The target was a DUF2093 domain-containing protein from Pseudomonadota. Its binding site combined a largely nonpolar helical surface with neighbouring strands and loops bearing acidic residues.

Target sequence: MLNKLGLSGHGEAKVEYLDGDFRIISPGAYVLCAVTGERIPLEQLSLWSVDRQEAYATPQIALERTFPNAAKKKA

Starting nanobody (VHH) sequence: EVQLVESGGGLVQPGRSLTLSCAASGSILSTYVMGWYRQAPGKQRELVAAYFGGATLAADSVKGRFTISRDNAKNSIYLQMNSLRPEDTALYYCARDSLTRPSLKYWGQGTQVTVSS

In silico complex, binder last:
């Protein structure tokens, strides 16, 4: 595959998250999970919060981020 | 607009089990967080269990006793409630939540669960 600079990018993409979609602001190959820092390839990106402008690596991470008090044991 | 209808509530003795059902008339696609909440008299509504994309989460007060599940073919979610206690007495609500905009939550009418000897 010929990597043409500026078409797909190599680094972290800058993305605006919307309801049901996302918009690429700066080209790149991945975004970072807000909780774990894990790279999420744009082709696999399906989990995000519009209100927080955050992406999540897994459904479990998204649930725990959404309900942090329920996900933790109380002392 | 989605409609959520809860069923399966009732009067049961402590230590018994119930299964609550929530039938949806609209989309509950994997991009939505589905949840069970409950509200006892004089208390605030609280999350009981949530389901999203195959993952589940339960409140500490019911962990190990209640299990949420989803049946895509029946467009329904369930709450299996085991080892019921009097403090589980409440009106139980099904909700469809949005991961992206929690303010767009849809609620059912609720089903009453009463645990009493």
């Amino acid at each position: 595959m010929l990597n043409k600079l500026g078409l797909s990018g190599h680094g972290e993409a800058k993305v605006e998250y919307l309801d049901g979609d996302f918009r690429i602001i700066s080209p790149g190959a991945y975004v970072l999970c807000a909780v774990t820092g894990e790279r999420i390839p744009l082709e696999q990106l399906s989990l995000w919060s519009v209100d927080r402008q955050e992406a999540y690596a897994t459904p479990q991470i998204a649930l725990e981020r959404t309900f942090p008090n329920a996900a933790k044991k109380k002392a | 607009e989605v409609q959520l209808v809860e069923s399966g509530g009732g009067l049961v003795q402590p230590g018994r089990s119930l299964t609550l059902s929530c039938a949806a008339s609209g989309s509950i696609l994997s991009t939505y967080v589905m949840g069970w909440y409950r509200q006892a008299p004089g208390k605030q509504r609280e999350l009981v269990a949530a389901y999203f994309g195959g993952a589940t989460l339960a409140a500490d007060s019911v962990k190990g006793r209640f299990t949420i599940s989803r049946d895509n073919a029946k467009n329904s979610i369930y709450l299996q409630m085991n080892s019921l206690r009097p403090e589980d007495t409440a009106l139980y609500y099904c909700a469809r939540d949005s991961l992206t905009r929690p303010s767009l939550k849809y609620w059912g009418q609720g089903t009453q669960v009463t645990v009493s000897s």

The helical surface included target P59, Q60, A62, L63, T66 and F67, while the strands contributed L47 and W48 and the loops D19, V50 and D51. Numbering runs sequentially along each chain and follows no antibody scheme. All structures and effects on binding were computed, not measured.

## Mutant 1

V to I at position 33, in CDR1, was predicted to bind better. Valine had contacted only target F67, whereas isoleucine also reached L63 and T66, suggesting that its extra carbon filled space against the helix. This mutant became the current lead.

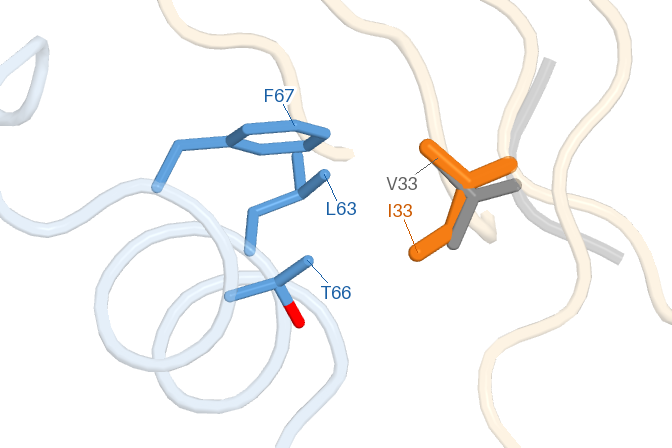
V to I at position 33 beside target L63, T66 and F67, with the old side chain gray, the new one orange and target residues blue. Here and below, any dashes link polar atoms that lie close in one sampled model; a bond that most other predictions lack is treated as absent in the text.

## Mutant 2

A to Q at position 55, in CDR2, was predicted to be deleterious and was dropped. Both residues lay against target P59 and Q60, but binder T56 lost its backbone hydrogen bond to Q60. The longer side chain may have displaced the loop.

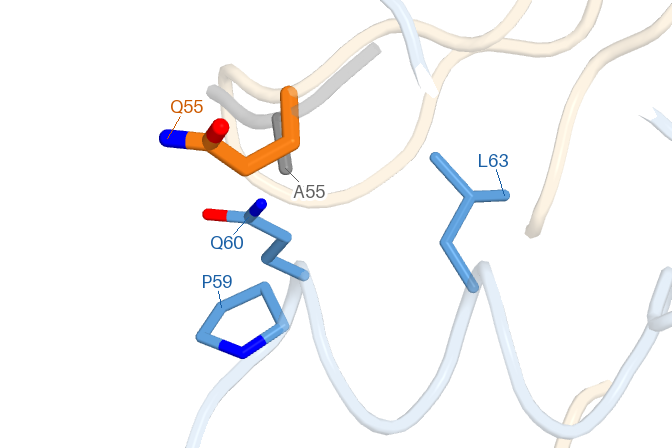
A to Q at position 55, with target P59, Q60 and L63.

## Mutant 3

Swapping T to G at position 100, in CDR3, left predicted binding about the same. Threonine had hydrogen-bonded to target D19 and rested on W48 and V50, while glycine only grazed D51. Those contacts appeared dispensable, although the current lead kept threonine.

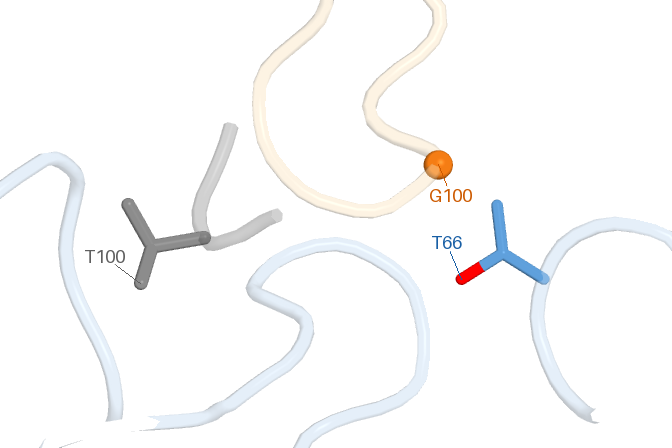
T to G at position 100, with the old binder overlaid on the new pose and target T66 drawn.

## Mutant 4

T to M at position 56, in CDR2, was predicted to be neutral and was not kept. The backbone hydrogen bond to target Q60 gave way to marginal contact with Q60 and L63, and binder L57 came off target L63. That bond therefore seemed inessential.

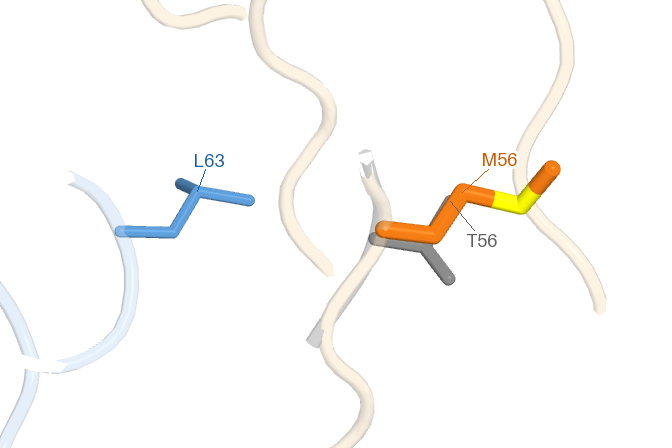
T to M at position 56, with target L63.

## Mutant 5

With I to N at position 33, the nanobody was predicted to bind far worse. Isoleucine had nestled against target L63, T66 and F67, but the mutant could not be placed reliably. A polar amide was probably costly to bury on this patch, and isoleucine stayed.

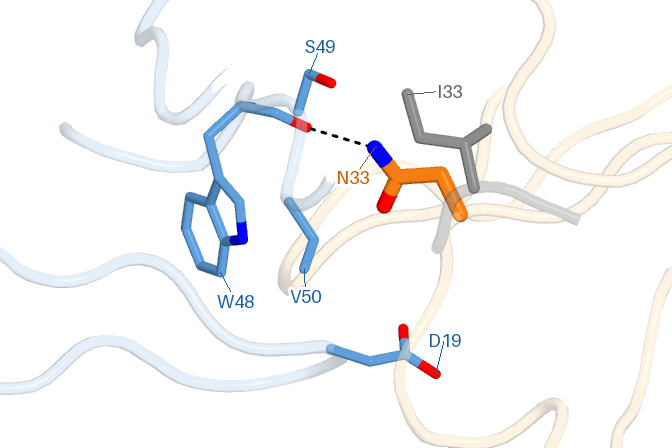
I to N at position 33, with the old binder overlaid on the new pose and target D19, W48, S49 and V50 drawn.

## Mutant 6

S to K at position 103, in CDR3, had little predicted effect and was set aside. Each residue merely brushed target D51, so the added positive charge yielded no salt bridge.

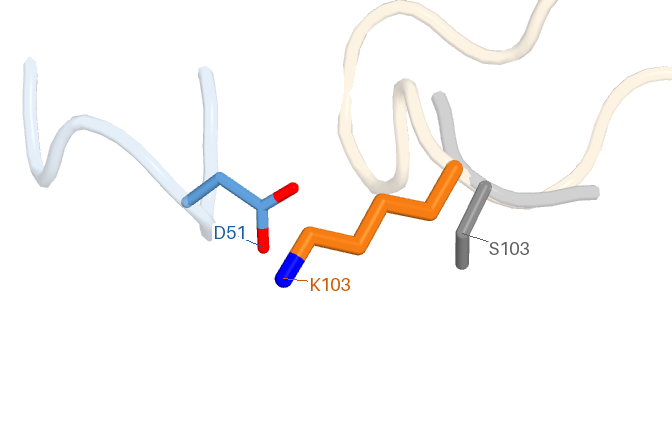
S to K at position 103, with target D51.

## Mutant 7

A to H at position 55 was predicted to bind worse than the current lead, which retained alanine. Histidine kept the contacts with target P59 and Q60 and hydrogen-bonded to Q60, while binder L57 reached target E64. However, binder I33 lost target L63, and binder T56 lost its backbone bond to Q60. Together with the glutamine result, this suggested limited room at position 55.

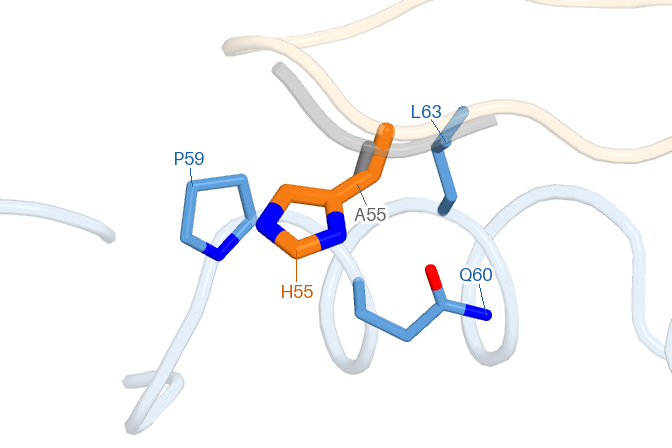
A to H at position 55, with target P59, Q60 and L63.

## Mutant 8

F to L at position 52, in CDR2, was predicted to be beneficial and joined I33 in the current lead. Phenylalanine had touched target L47, P59, A62 and L63, of which leucine retained only P59 and L63. The contacts did not explain the gain, though a smaller nonpolar side chain may have fitted the helix more easily.

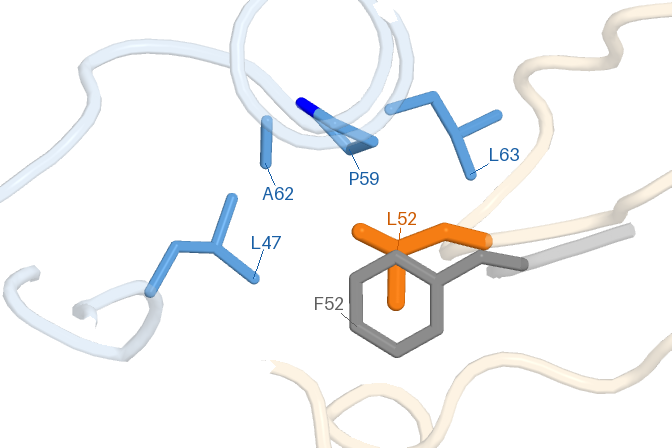
F to L at position 52, with target L47, P59, A62 and L63.

## Mutant 9

The prediction for L to G at position 104, in CDR3, was neutral, and leucine remained. Neither residue engaged the target consistently. Binder L99 lost contact with target L47 at no apparent cost.

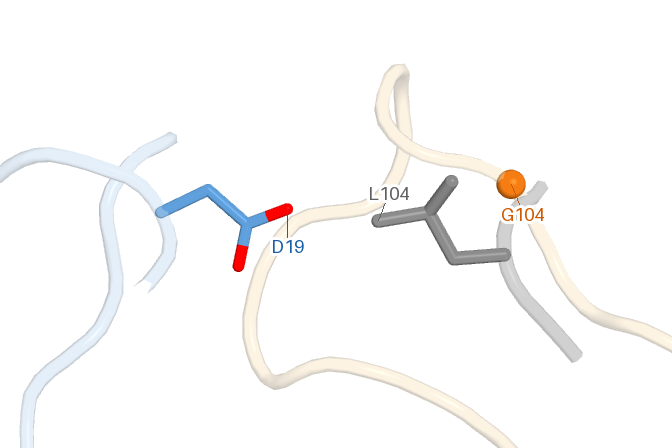
L to G at position 104, with target D19.

## Mutant 10

G to A at position 53, in CDR2, was predicted to bind about as well as the current lead and was not adopted. The added methyl group firmed up a glancing contact with target P59, apparently too small a change to matter.

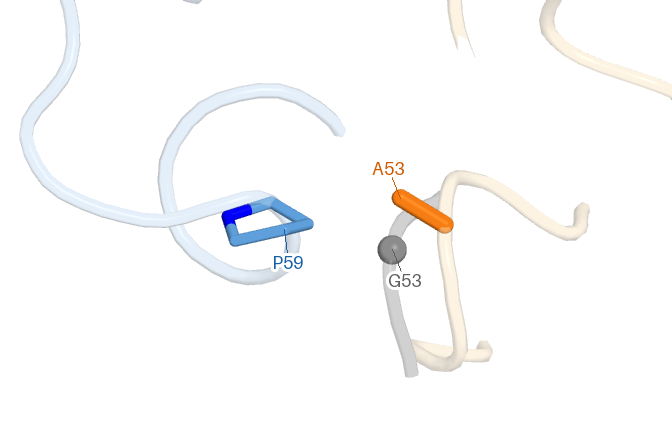
G to A at position 53, with target P59.

## Mutant 11

Worse binding was predicted for L to N at position 57, in CDR2, so leucine stayed. It had covered target L63, F67, A70 and A71, whereas asparagine formed a hydrogen bond to the F67 backbone. Binder L99 also lost target W48. The polar bond probably could not replace broad hydrophobic contact.

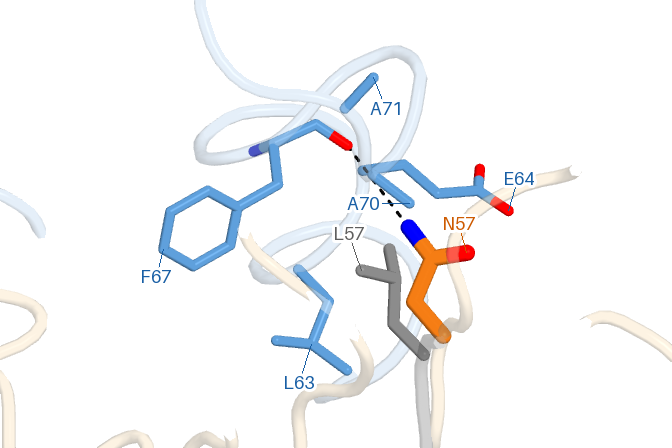
L to N at position 57, with target L63, E64, F67, A70 and A71.

## Mutant 12

R to L at position 101, in CDR3, was predicted to be neutral and was not carried forward. In this comparison arginine leaned on target V50, and leucine on both D19 and V50. An uncharged side chain of some size thus seemed sufficient here.

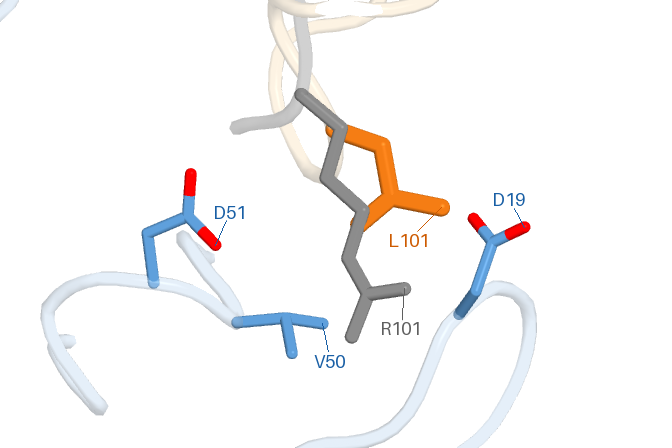
R to L at position 101, with target D19, V50 and D51.

## Mutant 13

Swapping L to N at position 52 was predicted to be deleterious, and leucine was retained. Asparagine preserved the contacts with target P59 and L63 and added a hydrogen bond to the P59 backbone. That bond may not have repaid the cost of stripping water from the amide.

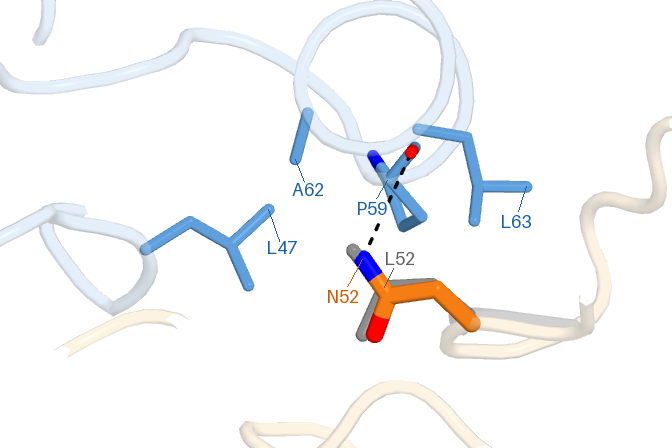
L to N at position 52, with target L47, P59, A62 and L63.

## Mutant 14

T to F at position 100 left predicted binding essentially unchanged and was not kept. Threonine had sat against target W48 and V50, while phenylalanine met G20 and W48 and made a backbone hydrogen bond with V50. Binder D60 gained a hydrogen bond to the target K74 backbone, and binder R101 a salt bridge to target D51. With glycine also neutral, size seemed unimportant here.

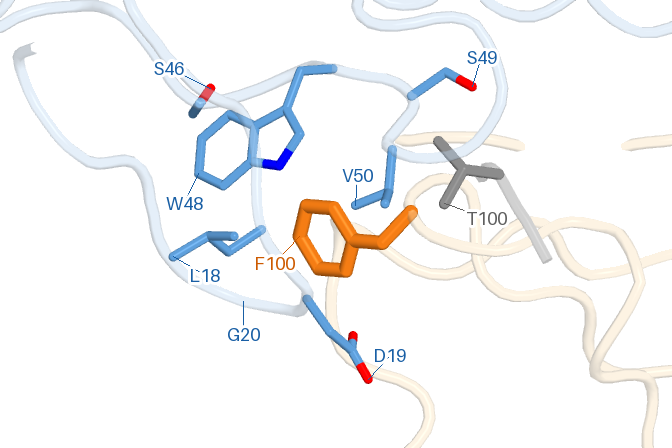
T to F at position 100, with target residues including G20, W48 and V50.

## Mutant 15

D to I at position 97, in CDR3, was predicted to bind better and became the current lead. Aspartate had made no stable target contact, whereas isoleucine reached F67, plausibly extending the nonpolar cover around that ring. Elsewhere, binder R101 gained a salt bridge to target D51, binder P102 met target T66, and binder L99 lost target W48 and Y56. A shift of the loop may therefore have contributed.

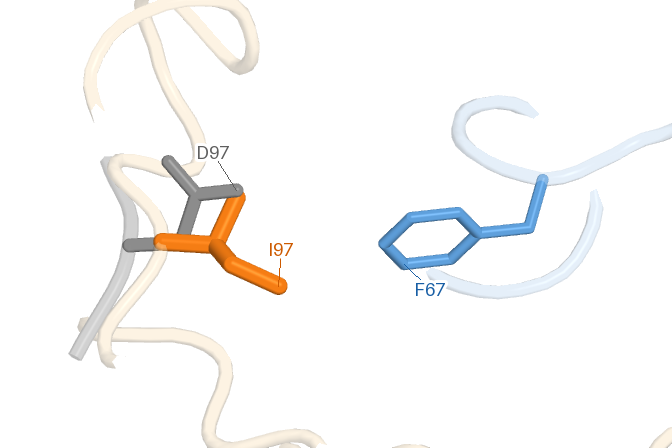
D to I at position 97, with target F67.

## Mutant 16

P to N at position 102, in CDR3, was predicted to be neutral, so proline stayed. Contact with target T66 was exchanged for a backbone hydrogen bond to target D51 and a hydrogen bond to target R52, while binder D60 reached target K72. Gains and losses may have balanced.

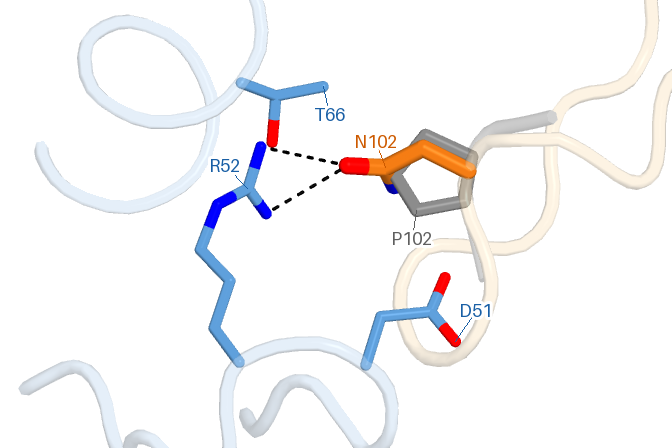
P to N at position 102, with target D51, R52 and T66.

## Mutant 17

R to G at position 101 was predicted to bind worse and was discarded. In the current lead, arginine lay along target D19, V50 and D51 and formed salt bridges with both aspartates. Glycine scarcely reached D51, and binder P102 lost target T66. Because leucine had been tolerated, albeit in an earlier lead, lost bulk may have mattered as much as lost charge.

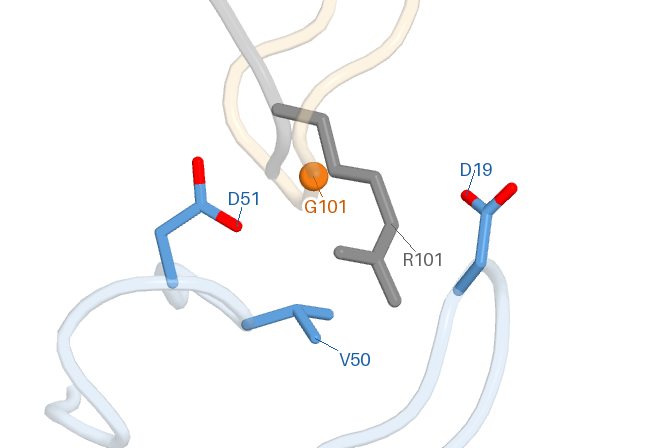
R to G at position 101, with target D19, V50 and D51.

## Final design and target preferences

The best design was mutant 15, which combined V to I at position 33, F to L at position 52 and D to I at position 97. It was predicted to bind far better than the start, with moderate confidence in the modelled interface.

Final sequence: EVQLVESGGGLVQPGRSLTLSCAASGSILSTYIMGWYRQAPGKQRELVAAYLGGATLAADSVKGRFTISRDNAKNSIYLQMNSLRPEDTALYYCARISLTRPSLKYWGQGTQVTVSS

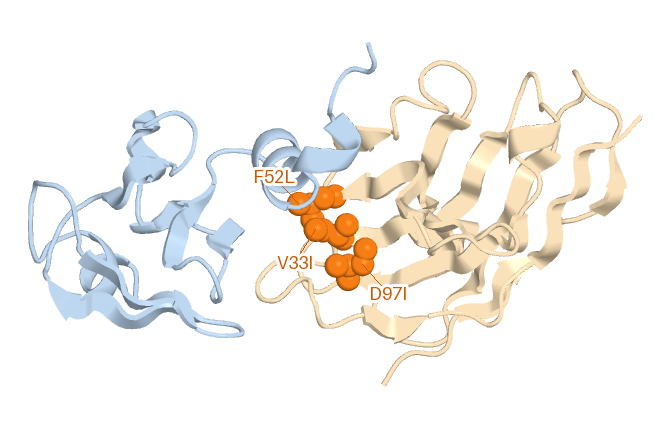
The final complex, with the target pale blue, the binder pale orange and side chains that differ from the start as orange spheres.

The predictions favored aliphatic side chains over the target's helical surface. Binder I33, L57 and I97 gathered around target F67, supported by binder L47 and A50, which were not varied. Against target P59, leucine was preferred to phenylalanine or asparagine at position 52, and a small alanine to glutamine or histidine at position 55. Near the acidic loops, position 101 appeared to need a substantial side chain, whereas the swaps tried at positions 53, 56, 100 and 102 to 104 made little difference. The changes to avoid, according to these predictions, were a polar amide at position 33, 52 or 57, extra bulk at position 55, and removal of the side chain at position 101.